# Fitting a nanobody to a Bacillus group-specific protein

The target is a group-specific protein from the Bacillus cereus group, or possibly one domain of it. Its site is mostly helical, with adjoining loops.

Target sequence: MSVKRCLKCEDELDEFGLFNKKSMLAAAEKFKDADEECFNEIKVLALQFANNEICEHCYLKGLSLQTTKLRKKAKLQKVK

Starting nanobody: EVQLVESGGGLVQAGGSLRLSCVASGITISGSYFAWYRQPPGNERDWVATIVDDLILYADSVKGRFTVSRDNAKNTLYLQMNSLEPEDTATYYCWDSKNRIWGQGTLVTVSS

This is the structural model for those sequences.
């Protein structure tokens, strides 16, 4: 009997995978028109989360890193 | 010992507003990723909103009506709920994804 663990932090993957992942994953779809590189990473994170391979915390951490990259790119485009 | 305590629930008429609070102790709200969940009577917990750094995400069912904010001086996370509908009736929970801690919940009842 094995306990499945997050690929990123090695914490146990119990109840995080059971709470309404569908709605949370759908909210991330708003980034589908973003920079191709950042959105590809968001898709990888979303797949890992949906398949219960990473925990919610690591999913959100990865998502935050990608959205920070998008905000930095947007700021650079505004500053002439 | 990390602890989250929700408050601000109550009975409100449809179209009304409520502000929920989640007071954290043993952890700073700026040092973790927080979410609001809700559990309607007889149903499973549903995700409502998440705040992580500068990113705030909302479930489609509450987008435009609910706003998450925080007050670091009070170590408190807020959920401002406007234009409440009977479908918003639920026990609302604060969730710390890093420490995997739930609050005890605060009941919101929206009457038509």
């Amino acid at each position: 009997m094995s306990v499945k663990r997050c690929l990123k932090c090695e914490d146990e993957l119990d109840e995080f995978g059971l709470f309404n992942k569908k709605s949370m994953l759908a909210a991330a779809e708003k980034f589908k028109d973003a920079d191709e590189e950042c959105f590809n990473e968001i898709k990888v994170l979303a797949l890992q989360f949906a398949n219960n391979e990473i925990c919610e915390h690591c999913y959100l951490k990865g998502l935050s890193l990608q959205t920070t990259k998008l905000r930095k790119k947007a700021k650079l485009q505004k500053v002439k | 010992e990390v602890q989250l305590v929700e408050s601000g629930g109550g009975l409100v008429q449809a179209g009304g507003s409520l502000r929920l609070s989640c007071v954290a102790s043993g952890i700073t709200i700026s040092g973790s990723y927080f979410a609001w969940y809700r559990q309607p009577p007889g149903n499973e917990r549903d995700w409502v909103a998440t705040i992580v750094d500068d990113l705030i995400l909302y479930a489609d069912s509450v987008k435009g009506r609910f706003t998450v904010s925080r007050d670091n001086a009070k170590n408190t996370l807020y959920l401002q709920m406007n234009s409440l509908e009977p479908e918003d009736t639920a026990t609302y929970y604060c969730w710390d994804s890093k420490n995997r801690i739930w609050g005890q919940g605060t009941l919101v009842t929206v009457s038509s």

All structures and binding effects here are computed predictions, with none measured in a laboratory. Numbering is sequential along each chain, not by an antibody scheme. Each round mutates the current lead, the best binder so far; residues are the binder's unless marked as the target's.

## The CDR loops against the helices

Round 1. Leu57 grazes target Ala27, Lys30, Phe31 and Leu63, Lys98 rests on target His57, and Arg100 hydrogen-bonds to target Glu12's backbone. Would glutamine in place of Leu57, tyrosine in place of Lys98 and serine in place of Arg100 improve our hit?

Result: No, a large predicted setback. No reliable pose emerges, leaving the cause unclear.

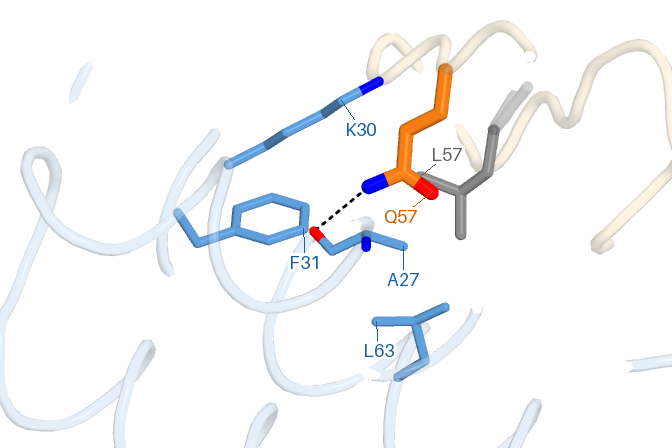
Glutamine in place of Leu57 near target Ala27 and Phe31, with the old side chain gray, the new orange and target residues blue. In every panel, a dashed line is a polar contact in that particular model; a bond that most other predictions lack is treated as absent in the text.

Round 2. Tyr33 lies against target His57, Leu60 and Lys61; Ser97 touches target Glu56 and hydrogen-bonds to target His57. Do phenylalanine in place of Tyr33, valine in place of Leu57 and leucine in place of Ser97 disrupt association?

Result: Yes, predicted association is severely disrupted. Placement becomes uncertain, perhaps because interface hydroxyls are lost.

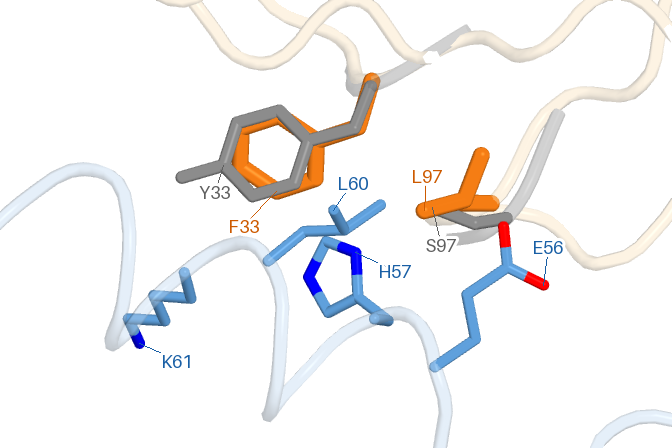
Phenylalanine in place of Tyr33 and leucine in place of Ser97, overlaid on the earlier pose near target His57.

Round 3. Asp54 forms a salt bridge with target Arg71. Should we prioritize threonine in place of Asp54, phenylalanine in place of Tyr33 and arginine in place of Ser97?

Result: No, predicted binding falls steeply, with no dependable pose. Threonine lacks the bridging charge, and arginine may be too bulky.

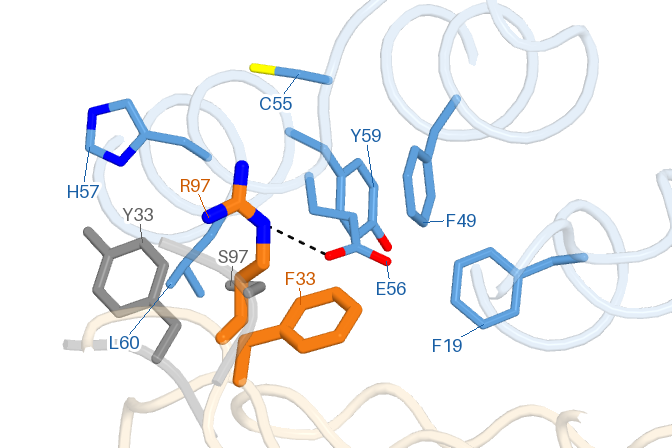
Phenylalanine in place of Tyr33 and arginine in place of Ser97 near target Glu56 and His57.

Round 4. Before we order them, do glutamine in place of Tyr33 and tryptophan in place of Leu57, both facing target helices, hurt binding?

Result: Yes, modelled binding suffers badly, and no clear pose remains. Lost ring packing or crowding by tryptophan could be responsible.

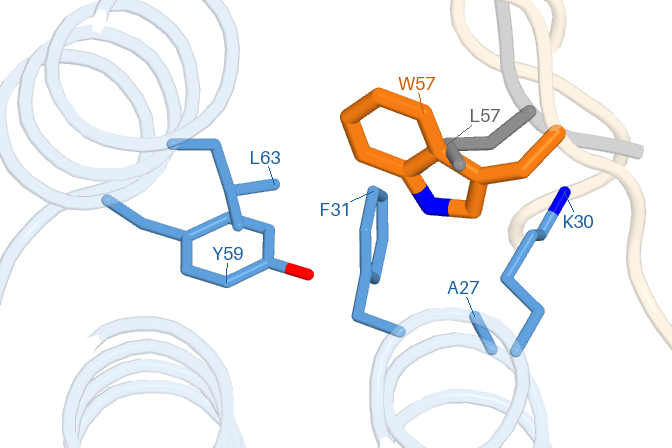
Tryptophan in place of Leu57 near target Phe31 and Leu63.

## Around target Glu56 and His57

Round 5. Phe34 has no steady target contact, while Ser97 meets target Glu56 and His57. Would leucine in place of Phe34 and threonine in place of Ser97 improve on the current lead?

Result: Yes, a predicted improvement, and both mutations carry forward. Their contacts are unchanged and do not explain it. Threonine keeps a hydroxyl and may stiffen the loop, or leucine may adjust the core.

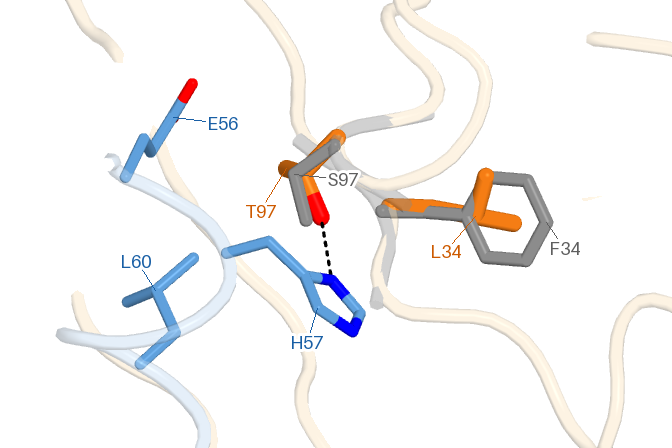
Threonine in place of Ser97 and leucine in place of Phe34, with target Glu56 and His57.

Round 6. Thr97 and Lys98 contact target His57, and Arg100 reaches target Glu12. Do isoleucine in place of Thr97, aspartate in place of Lys98 and tryptophan in place of Arg100 disrupt association?

Result: Yes, computed association is far weaker. The pose changes: Ile97 meets target Leu60, Asp98 hydrogen-bonds to target Ser64, and Trp100 covers target His57 and Leu60. The former polar contacts probably helped orient CDR3.

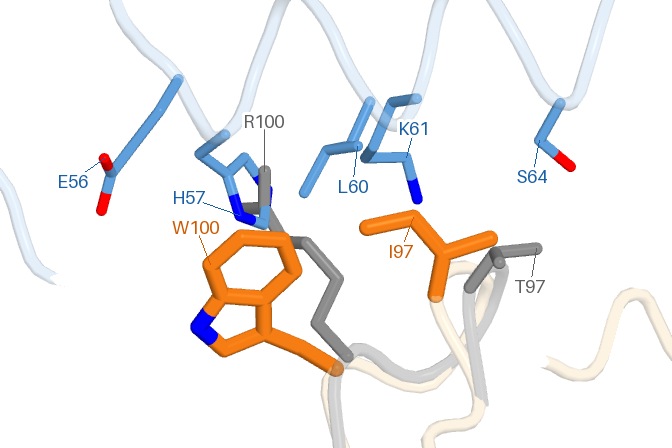
Isoleucine in place of Thr97 and tryptophan in place of Arg100 near target His57 and Leu60, with the old binder overlaid on the new pose.

Round 7. Do histidine in place of Thr97 and lysine in place of Arg100, replacing the hydrogen-bond partners of target His57 and Glu12, deserve priority?

Result: No, expected binding drops sharply, and the pose is unresolved. Histidine may crowd the helix, while lysine offers less hydrogen bonding than arginine.

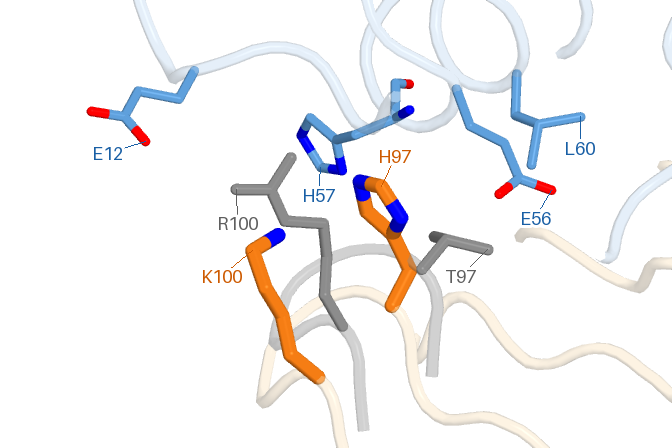
Histidine in place of Thr97 and lysine in place of Arg100 near target Glu12 and His57.

Round 8. Tyr33 leans on target Leu60, and Asp53 hydrogen-bonds to target Ser64. Would ordering glutamate in place of Tyr33 and leucine in place of Asp53 cost us binding?

Result: Yes, predicted binding suffers greatly, without a trustworthy pose. Glutamate may bury a charge, and leucine's side chain cannot hydrogen-bond.

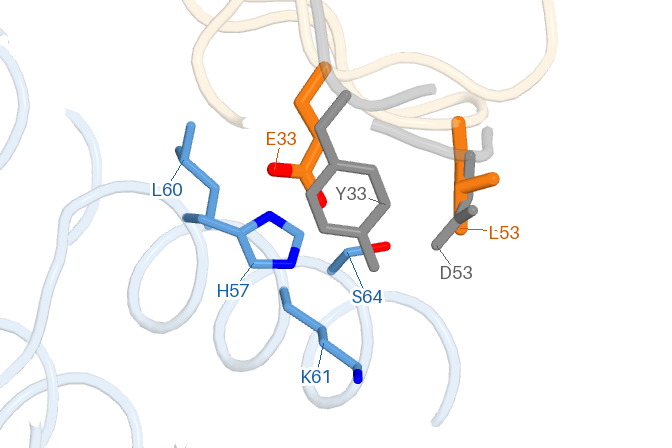
Glutamate in place of Tyr33 and leucine in place of Asp53 near target Leu60 and Ser64.

Round 9. Trp95 hydrogen-bonds to target Glu56, which Thr97 also touches. Would histidine in place of Trp95 and tyrosine in place of Thr97 make a better hit?

Result: No, a major computed setback, with no settled placement. Histidine may fall short of target Glu56, and tyrosine may not fit.

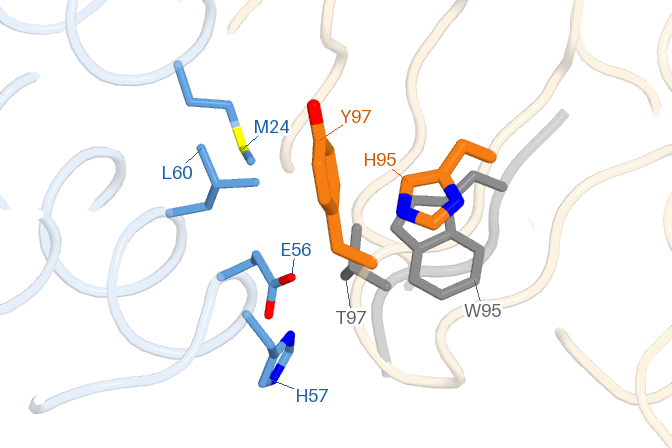
Tyrosine in place of Thr97 and histidine in place of Trp95 near target Met24 and Glu56.

## CDR2 and its neighbours

Round 10. Asp54 pairs with target Arg71, Ala59 brushes target Ser23, and Arg100 holds target Glu12. Do tyrosine in place of Asp54, threonine in place of Ala59 and asparagine in place of Arg100 disrupt association?

Result: Yes, modelled association is much weaker. Tyr54 merely rests against target Arg71, Thr59 still brushes target Ser23, and Asn100 loses steady contact. At target Glu56, Trp95 trades its hydrogen bond for packing and Thr97 loses touch. The missing polar bonds are likely causes.

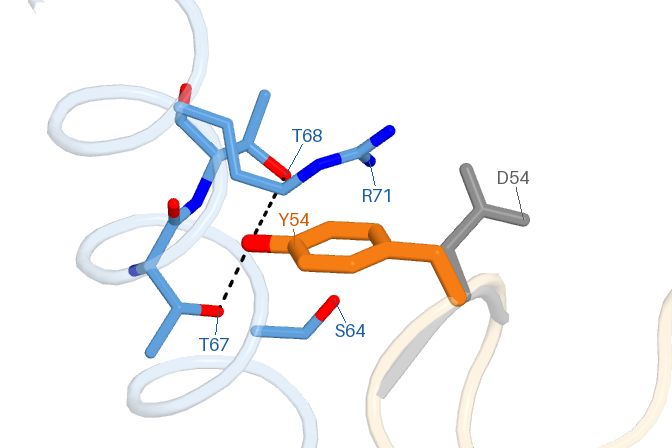
Tyrosine in place of Asp54 near target Arg71.

Round 11. Thr50 touches target Leu60, while Asp53 and Thr97 hydrogen-bond to the same helix. Should we prioritize isoleucine in place of Thr50, glycine in place of Asp53 and asparagine in place of Thr97?

Result: No, predicted binding plunges, and placement is unreliable. Glycine may loosen CDR2, or the larger side chains may clash.

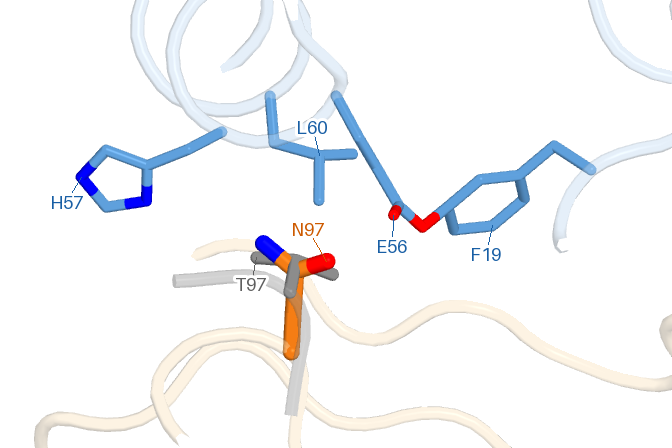
Asparagine in place of Thr97 near target Glu56 and His57.

Round 12. Tyr33, Asp53 and Leu57 all border the target helix bearing Leu60. Before ordering, should we expect harm from glutamate in place of Tyr33, tyrosine in place of Asp53 and valine in place of Leu57?

Result: Yes, computed binding suffers heavily, with no convincing pose. As in round 8, exchanging a ring for a charge may contribute.

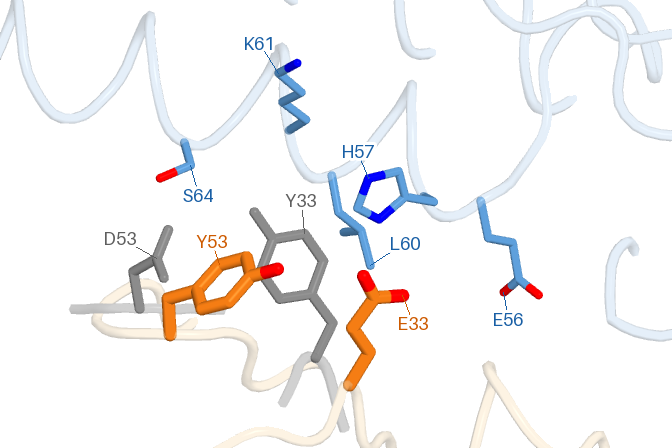
Glutamate in place of Tyr33 and tyrosine in place of Asp53 near target Lys61 and Ser64.

Round 13. Tyr33 contacts target Leu60, and Leu55 sits against target Leu63 and Thr67. Would phenylalanine in place of Tyr33 and glycine in place of Leu55 improve the current lead?

Result: No, a large predicted setback. Phe33 keeps target His57 and Lys61 but loses target Leu60, Gly55 only skims target Arg71, and Asp53 releases target Ser64. Lost packing apparently outweighs new contacts, including a salt bridge from Asp60 to target Lys30.

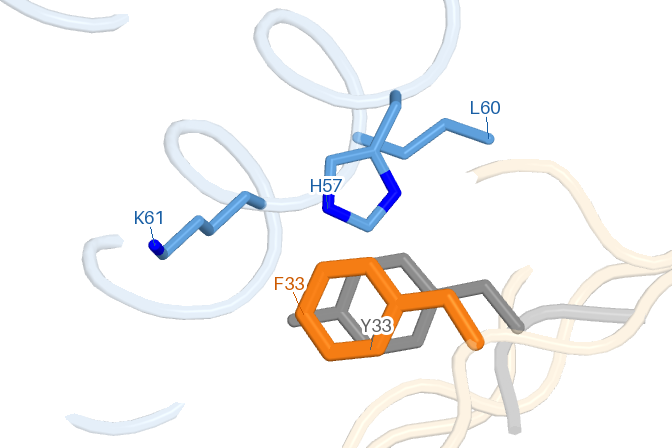
Phenylalanine in place of Tyr33 near target His57, Leu60 and Lys61.

Round 14. Val52 touches target Leu60 and Ser64, Asp54 pairs with target Arg71, and Asn99 has no steady target partner. Do histidine in place of Val52, glutamate in place of Asp54 and arginine in place of Asn99 disrupt association?

Result: No, predicted association is promoted, and this variant becomes the current lead. His52 takes over from Asp53 in hydrogen-bonding to target Ser64. Glu54 keeps the salt bridge and adds packing against target Arg71, plausibly through its longer reach. Arg99 makes no steady contact, and Leu55 leaves target Thr67. No single mutation can be credited.

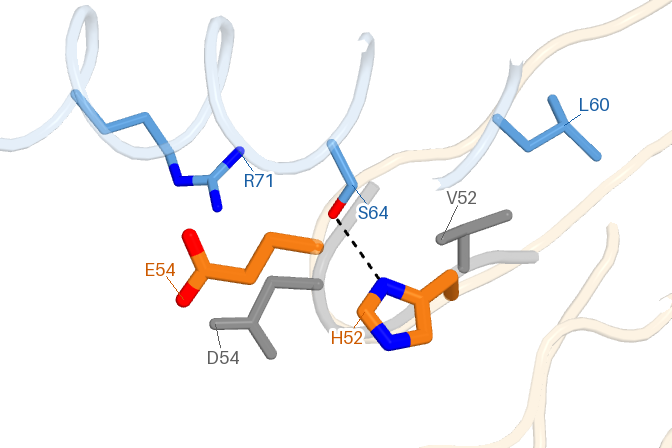
Histidine in place of Val52 and glutamate in place of Asp54 near target Ser64 and Arg71.

Round 15. Leu57 now rests on target Ala27, and Thr97 on target Glu56 and His57. Are isoleucine in place of Leu57 and serine in place of Thr97 worth prioritizing?

Result: No, expected binding falls greatly, and the pose is uncertain. The starting design tolerates serine, so isoleucine's branching near the backbone is suspect, though untested alone.

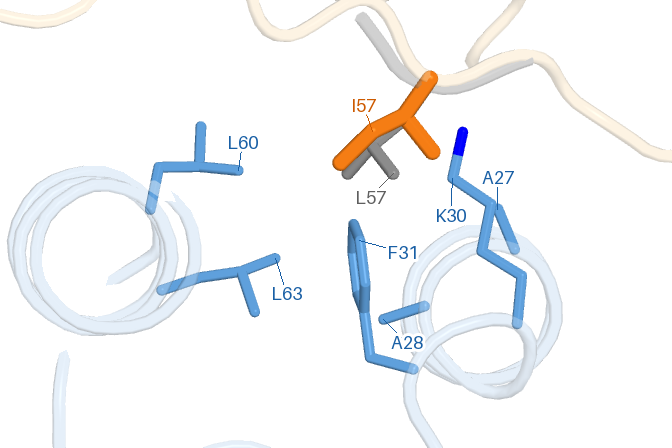
Isoleucine in place of Leu57, overlaid on the earlier pose near target Ala27 and Phe31.

Round 16. Tyr33 now also touches target Ser64, while Glu54 and Arg100 form salt bridges with target Arg71 and Asp14, respectively. Before we order histidine in place of Tyr33, histidine in place of Glu54 and serine in place of Arg100, do they hurt binding?

Result: Yes, modelled binding suffers severely. No credible pose survives, possibly because both charge pairs are removed.

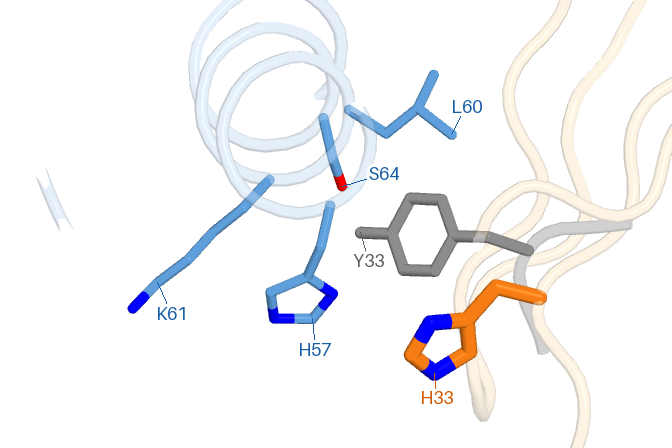
Histidine in place of Tyr33 near target His57 and Leu60.

Round 17. Glu54 engages target Arg71, and Lys98 lies against target His57. Would tryptophan in place of Glu54 and leucine in place of Lys98 improve our hit?

Result: No, a steep predicted setback, without a reliable pose. Hydrophobic bulk probably cannot replace the salt bridge.

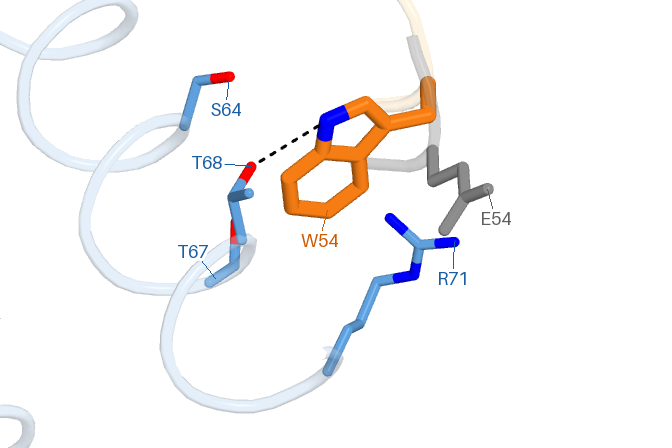
Tryptophan in place of Glu54 near target Thr67 and Arg71.

## The whole interface

The best design comes from round 14, carrying Leu34, His52, Glu54, Thr97 and Arg99. It is predicted to bind far better than the start, with moderate confidence in its interface.

Final sequence: EVQLVESGGGLVQAGGSLRLSCVASGITISGSYLAWYRQPPGNERDWVATIHDELILYADSVKGRFTVSRDNAKNTLYLQMNSLEPEDTATYYCWDTKRRIWGQGTLVTVSS

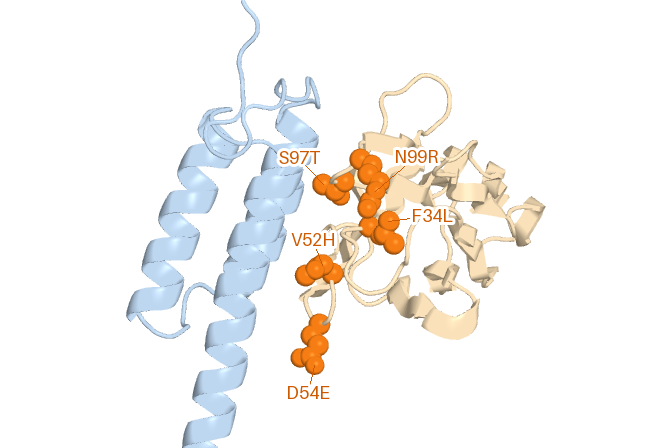
The final complex, with the target pale blue, the binder pale orange and side chains that differ from the start as orange spheres.

The predictions favor tyrosine at binder position 33 against target His57, Leu60 and Lys61, and a small hydroxyl-bearing residue, threonine, at 97. They favor hydrogen-bonding side chains at 52 and 95 for target Ser64 and Glu56, an acid at 54 for target Arg71, and arginine at 100 for target Glu12 and Asp14. Nonpolar packing comes from Leu55 on target Phe31 and Leu63, Leu57 on target Ala27, and the unvaried framework Trp47 on target Met24 and its neighbours.

They disfavor anything larger than threonine at 97, removing the charge at 54 or 100, and replacing Tyr33, Leu55 or Leu57. Because the mutations always come in groups, each preference remains an inference.